# Shaping a nanobody against a Flavobacteriaceae thermonuclease family protein

A phenylalanine just past the end of a helix was the most distinctive residue of this site, with side chains from the nanobody's framework and all three CDRs gathered around its ring. The target was a thermonuclease family protein from Flavobacteriaceae, possibly a single domain of it. Every structure and outcome here was predicted computationally, and none was checked by experiment.

Target sequence: MTKDSVTHKIRLASIDCPERKQPFSTKAKGFASEAIFGKEVRVKTQGKDRYGRYIGWVYYDEGKILNEELLKNGLAWHYRKYSKDQNLQKMEDTAREQKLGLWADKTPIPPWEWRY

Starting nanobody: EVQLVESGGGLVQPGGSLRLSCAASGVNLSGYSAGWFRQAPGKGREFVATHLKYDGETRTNYADSVKGRFTISRDNAGNSVYLQMNSLRAEDTAVYYCLFQGLDGITYFSHYKYWGQGTQVTVSS

Here is the predicted structure of the unmutated complex.
Amino acid sequence: MTKDSVTHKIRLASIDCPERKQPFSTKAKGFASEAIFGKEVRVKTQGKDRYGRYIGWVYYDEGKILNEELLKNGLAWHYRKYSKDQNLQKMEDTAREQKLGLWADKTPIPPWEWRY
Amino acid sequence: EVQLVESGGGLVQPGGSLRLSCAASGVNLSGYSAGWFRQAPGKGREFVATHLKYDGETRTNYADSVKGRFTISRDNAGNSVYLQMNSLRAEDTAVYYCLFQGLDGITYFSHYKYWGQGTQVTVSS
């Protein structure tokens, strides 16, 4: 019997996904579940948040990044308060133009507003 | 102590059938995705079938090479996963491994994987 332990809880850098019970939360979870099933997952950290949780990027397959794939599929927002990355913004913009996932709704409530 | 016990492997003639079982004990994996991978001698581990589970939703997927011949299922409690293998061929010969994998969150991402030790399936005349 072989076990890969929880390595640690990683806050996905530069993006924010739907909150629990927010629309598309289950779809985002399903996407991530399928993407990483049975695969090696590598984490590149860029620091810790105020609560000591690692902030980082989740890599799988050769060169895929979960943070980016969620944006491309309309399952996350680019968190512009903390990221100025033009490539991430373009990924979000493209998903919005294609009305993918979240963007089928004209005015989806972002998770930082949902929390309030 | 977490244990995954695979069973049901063996020697079978081409065209035959086997049913693999993988039972988890010492932990409740009913909410986890489950699946089967296989590894033939000298090759990498390859995907066979999955029963993805997330937030009460489920989805099954199969490798193209086994579609229509293999069926993945789970018991009612969800702590066992099965693989019914029909119309077996020589190329199905491999060690078969079960996997349970859970995903705890997305923005605050974490996951767990539990692999079985493997059961040998040999398809030969």

Numbering runs sequentially along each chain rather than by an antibody scheme. That phenylalanine was target F37, not to be confused with the binder's own F37, which lay against it. Binder CDR2 covered the preceding helix, from target T26 to E34, while CDR3 ran along the target's N-terminal segment and reached target C17. Each round applied replacements to the current lead, initially the starting nanobody.

## The phenylalanine patch

Round 1 tried G35N/L99R, and the model judged the result much less likely to bind. Binder G35 in CDR1 had grazed target F37, and L99 in CDR3 had rested against it. The variant could not be placed reliably, so its contacts are unknown. Crowding an aromatic ring with larger, polar groups plausibly cost hydrophobic contact, though either replacement could have been responsible. The starting design stayed.

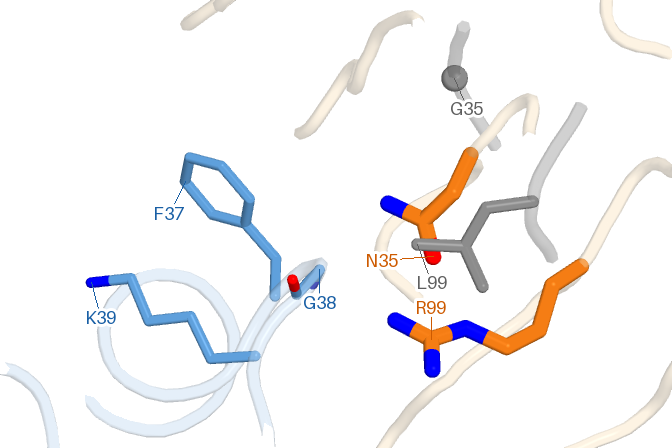
G35N/L99R near target F37, G38 and K39, with old side chains in gray, new ones in orange and target residues in blue. Only one of the repeated predictions is pictured each time, with dashes for its possible hydrogen bonds; the description keeps to bonds found in a majority of the models.

## CDR3 along the target's N-terminal segment

In round 2, T107N/Y112I was predicted to bind more tightly. Binder T107 had hydrogen-bonded to target D16 and the backbone of C17, and paired its own backbone with that of target L12. Asparagine kept these bonds and added close contact with target R11, D16 and C17, suggesting that its amide fitted this polar spot well. Binder position 112 merely shifted from brushing target V6 to brushing S5. The two effects were not separated, and both replacements entered the current lead.

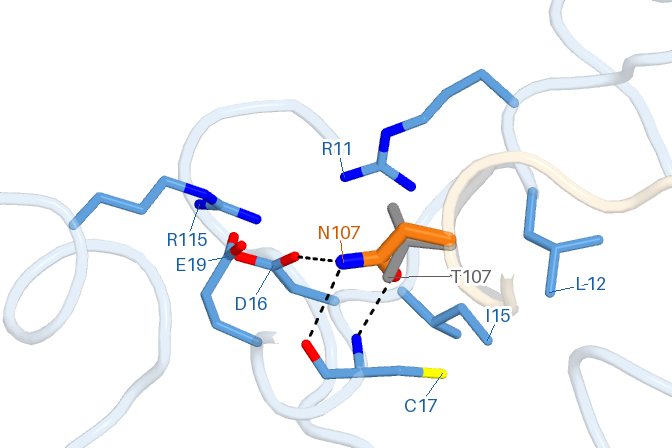
T107N among target R11, L12, D16 and C17.

Y108D/K113A, in round 3, left predicted binding essentially unchanged. Binder Y108 had lain against target K9, R11 and R53, hydrogen-bonding to R53. Aspartate formed a salt bridge with R53 but lost R11. At binder position 113, alanine gave up the lysine's contacts with target G38 and K39 for a backbone hydrogen bond to D4. Binder N107 also lost its bond to target L12, so gains and losses may have cancelled. Neither replacement was kept.

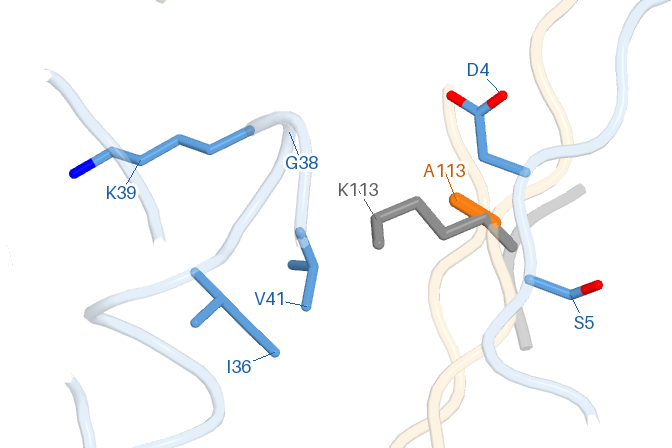
K113A beside target D4, G38 and K39.

Round 4 combined Q101I/N107H/K113F, which came out far less likely to bind, by the model. No dependable complex emerged. Binder Q101 had touched target I36 and F37 and hydrogen-bonded to the backbone of S33 and G38, which an isoleucine side chain cannot do. Histidine may have been too bulky for the niche at target D16, and phenylalanine could not copy the lysine's bond to the target K39 backbone. Any of these could have mattered, and the current lead stood.

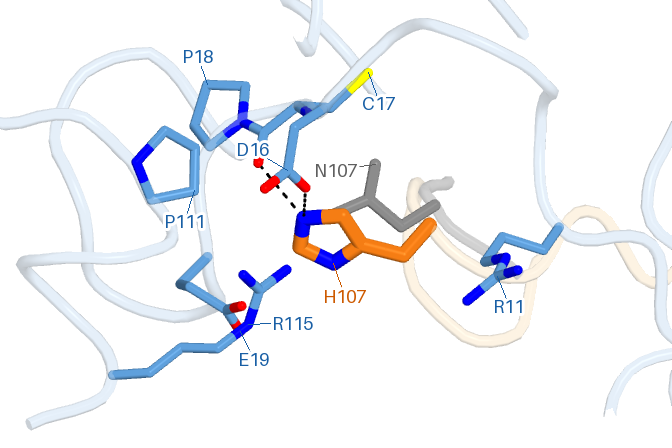
N107H near target R11, D16, C17 and E19.

## CDR2 on the helix

With Y54T/S110P in round 5, the nanobody was expected to be a much weaker binder. The contacts explained little: threonine in CDR2 still met target T26, K29 and G30, and proline in CDR3 still met target K9. Binder Q101 and L103 did lose touch with target I36. Threonine covers less surface than tyrosine, and proline restricts the backbone, but both explanations are guesses. The pair was dropped.

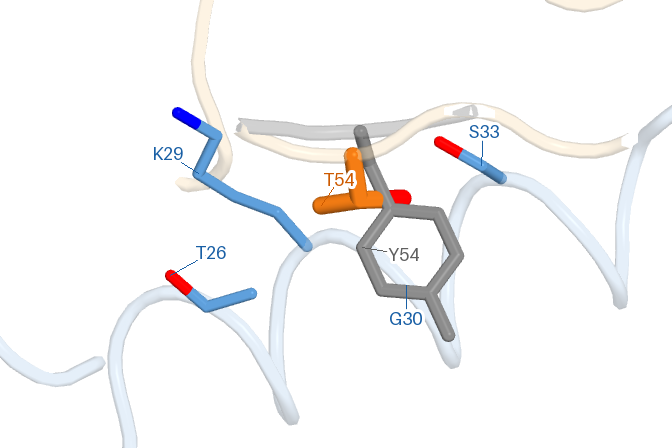
Y54T against target T26, K29 and G30.

Round 6 brought L52V/Y114T, a variant predicted to bind far more weakly. Binder L52 had reached target E34 and F37, whereas the shorter valine held no lasting contact. Nearby, binder D55 lost its salt bridge to target K29, and binder Y54 and E57 lost contacts with the helix. Position 114 in CDR3 was marginal before and after, so loosening of CDR2 seems the likelier cause. The current lead was retained.

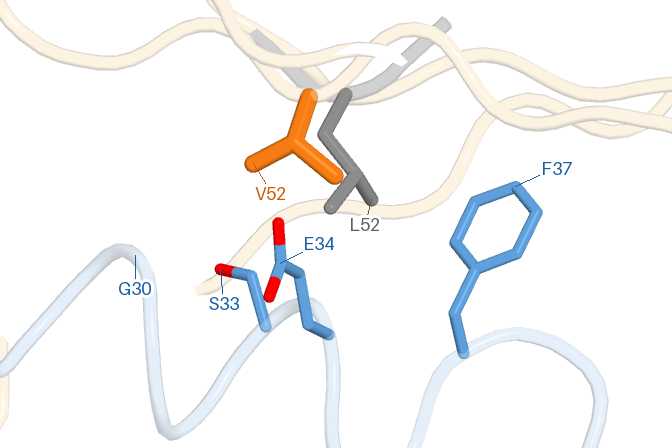
L52V facing target S33, E34 and F37.

## The two flanks of CDR3

Round 7 tested I112L/K113R, and the model saw about the same likelihood of binding. Leucine, like isoleucine, only skimmed target S5, and also brushed T7. Arginine kept the lysine's contacts with target G38 and K39, adding a salt bridge to D4 and hydrogen bonds to S5 and the I36 backbone. Exposed polar contacts compete with water, which may be why they brought no net gain. Neither change was adopted.

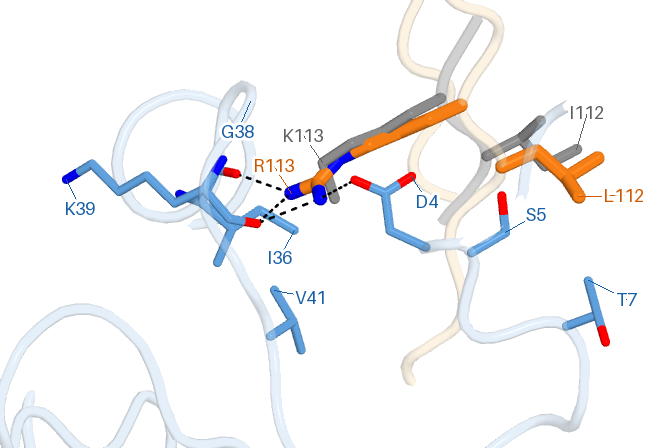
I112L/K113R near target D4, S5, I36, G38 and K39.

L103M/I106L in round 8 was expected to be neither a stronger nor a weaker binder. Methionine preserved the leucine's contacts with target K29, A32 and I36 and added S33. Leucine at binder position 106 kept target C17 but exchanged L70 for A28 and K29. This face of the helix apparently accepted hydrophobic side chains of different shapes. The current lead did not change.

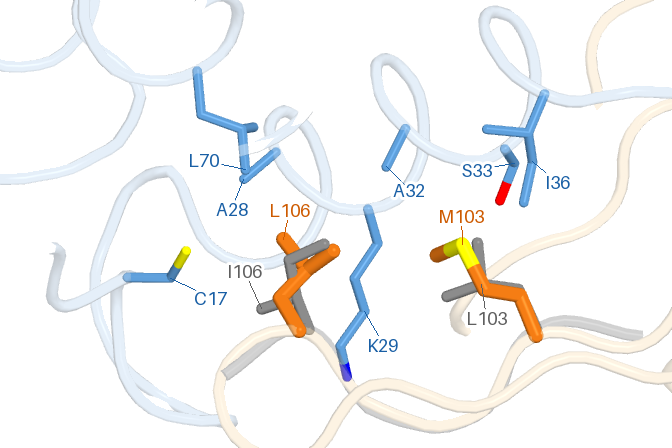
L103M/I106L among target C17, A28, K29, A32, I36 and L70.

## The end of the helix

In round 9, A34L/Q101N made the nanobody much less likely to bind, by the model. It yielded no trustworthy arrangement of the two chains. Binder A34 in CDR1 had only lightly touched target F37, and leucine may have crowded that region or the nanobody's own core. Asparagine retained the amide of binder Q101 but, one carbon shorter, may not have reached the backbone of target S33 and G38. Both were discarded.

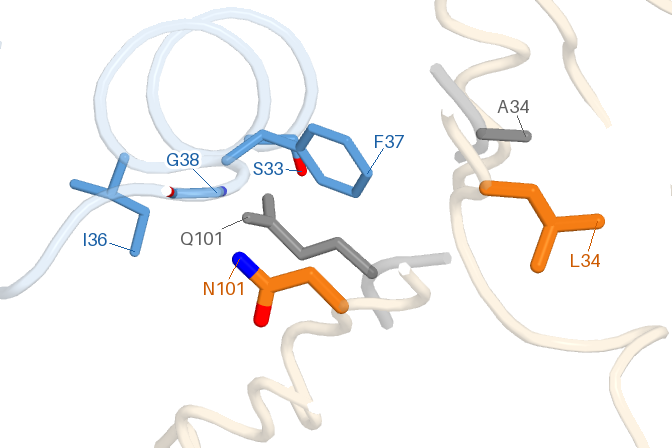
A34L/Q101N near target S33, I36, F37 and G38.

## The extended stretch of CDR3

N107S/Y114D, tried in round 10, was predicted to bind much more weakly. Serine kept contact with target R11 and the backbone pairing with L12, but lost the hydrogen bonds to D16 and C17. Threonine had made those bonds with a hydroxyl too, so its methyl group may have helped with positioning. Binder position 114 stayed peripheral, although the new aspartate came near target D4, a like charge. The current lead held.

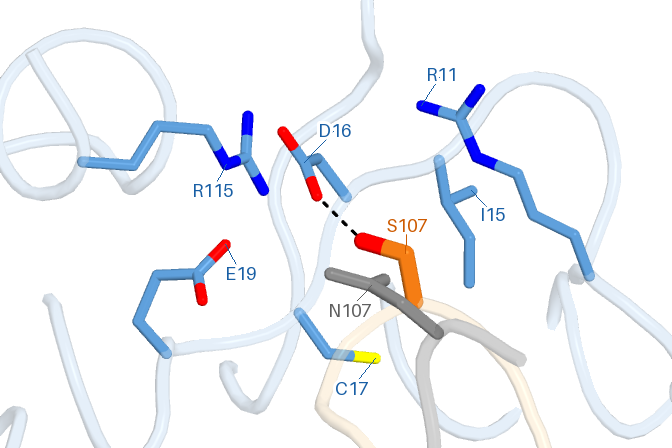
N107S beside target R11, D16 and C17.

Round 11 introduced D104L/H111L/K113A, and the design was expected to be a stronger binder. Leucine at binder position 111 kept the histidine's contact with target I36, lost V41 and gained a backbone hydrogen bond with V6. Binder A113 again traded target G38 and K39 for backbone pairing with D4, and binder S110 bonded to the target V6 backbone. Binder L104 just reached target K29, where aspartate had made no persistent contact.

The pattern suggested that CDR3 was settling along the target's strand like an added sheet edge. K113A had brought no net gain alongside Y108D, so it could not be credited alone. All three replacements were carried forward.

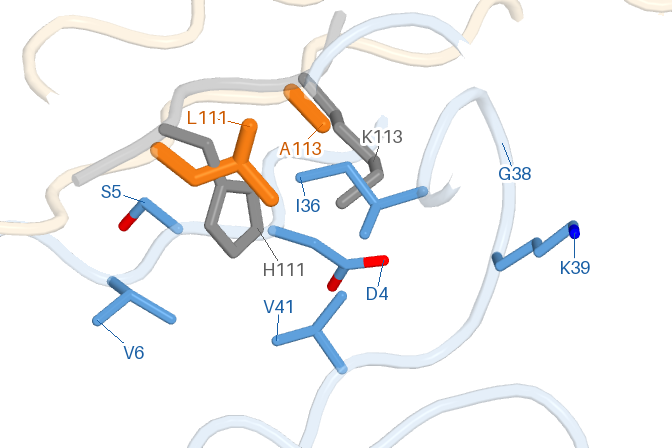
H111L/K113A near target D4, V6, I36 and V41.

Predicted binding held roughly level in round 12, with L104F/F109M/S110Q. Binder F109 had sat among target V6, L12, I36, V41, V58 and L66. Methionine retained only V58 and L66, plus the backbone bond to target I10. Binder Q110 bonded to the backbone of target T7 instead of V6, and F104 found no stable partner. The contacts did not explain why losing so much packing cost so little. None of these changes was kept.

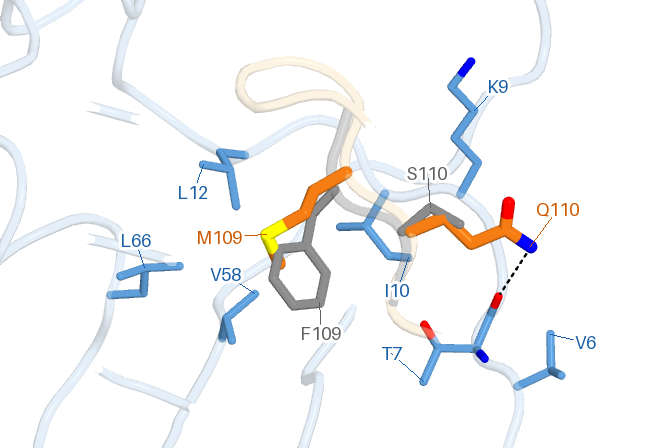
F109M/S110Q near target V6, T7, I10, V58 and L66.

Round 13 paired Y108L/L111P, which was predicted to bind more weakly. Leucine at binder position 108 still touched target R11 and R53 but lost K9 and the hydrogen bond to R53. Proline, which lacks a backbone NH, lost the pairing with target V6 and only grazed I36. Interrupted strand pairing is a plausible cause, though CDR2 also lost contacts with target T26 and K29. The current lead remained.

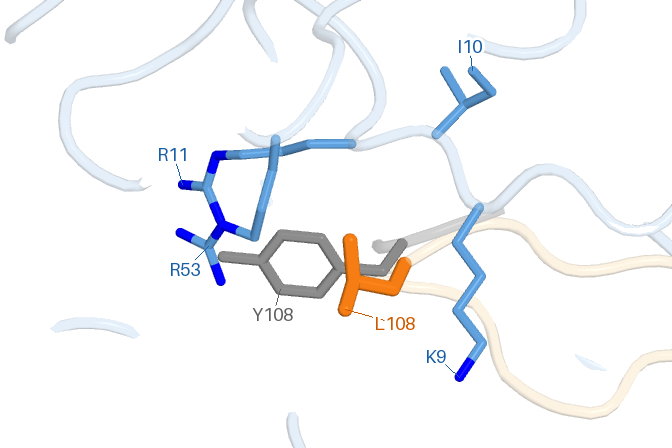
Y108L beside target K9, R11 and R53.

For round 14 the replacements were N107D/L111S/A113K, and the model rated the variant less likely to bind. Aspartate lost the asparagine's bonds to target L12, D16 and C17 and sat close to target E19, where charge repulsion would be expected. Binder S111 kept the backbone bond to target V6 but lost I36. The restored binder K113 lost backbone pairing with target D4 while bonding to S5 and K39. The variant was set aside.

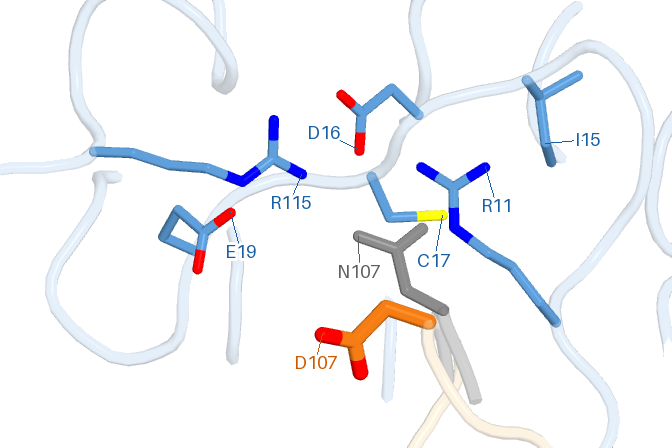
N107D near target D16, C17 and E19.

After I106V/S110E in round 15, the nanobody was predicted to bind more tightly. Valine left the isoleucine's partners, target C17 and L70, for K29. Glutamate gave up the serine's bond to target V6 and lay against K9, a complementary charge, although no salt bridge appeared. Further along, binder L111 and A113 paired with the backbone of target T7 and S5, and binder I112 met V6. This shift in register may have helped, but neither replacement was tested alone. Both were kept.

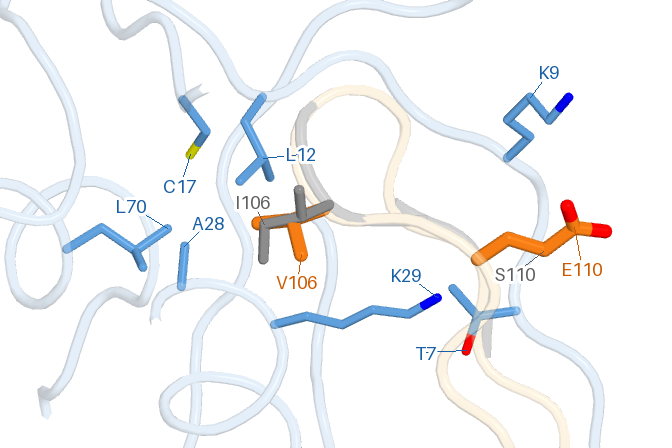
I106V/S110E near target K9, C17, K29 and L70.

## The complete interface

The round 15 design was the best overall, carrying D104L/I106V/T107N/S110E/H111L/Y112I/K113A. It was expected to be a much stronger binder than the starting nanobody, and its interface was modelled with confidence.

Final nanobody: EVQLVESGGGLVQPGGSLRLSCAASGVNLSGYSAGWFRQAPGKGREFVATHLKYDGETRTNYADSVKGRFTISRDNAGNSVYLQMNSLRAEDTAVYYCLFQGLLGVNYFELIAYWGQGTQVTVSS

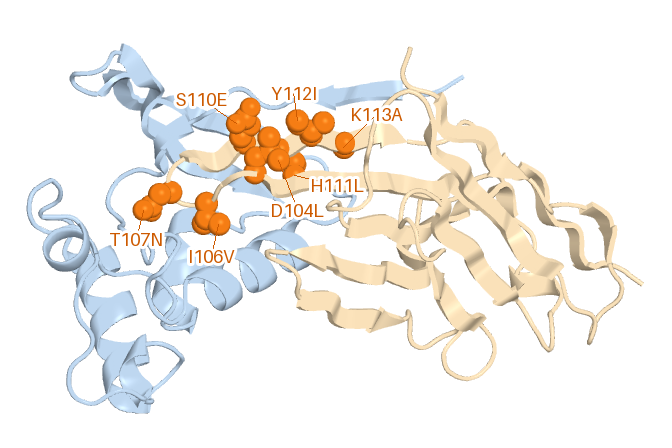
The whole final complex, with the target in pale blue, the binder in pale orange and side chains that differ from the start as orange spheres.

## What the predictions favor

Since replacements always came in groups, these preferences are inferences. Around target F37, the predictions favored keeping binder L52 and L99 for hydrophobic contact, Q101 for its reach to the target backbone, and small residues at 34 and 35. Binder Y54 covered the helix, while binder D55 and R59 matched the charges of target K29 and E34.

In CDR3, they favored a compact, neutral hydrogen-bonding side chain at binder position 107, with asparagine in the best design. Binder Y108 and E110 suited the basic patch of target K9, R11 and R53. Positions 103, 106 and 109 accepted more than one hydrophobic side chain, and leucine at 111 supplied contact with target I36. Backbone pairing with the target's N-terminal segment accompanied the later gains, whereas an extra salt bridge did not by itself ensure one.

The changes to avoid, by these predictions, were added bulk or charge beside target F37, shortening binder L52, replacing Q101, putting serine, histidine or aspartate at 107, and placing proline at 110 or 111, where CDR3 followed the target's backbone.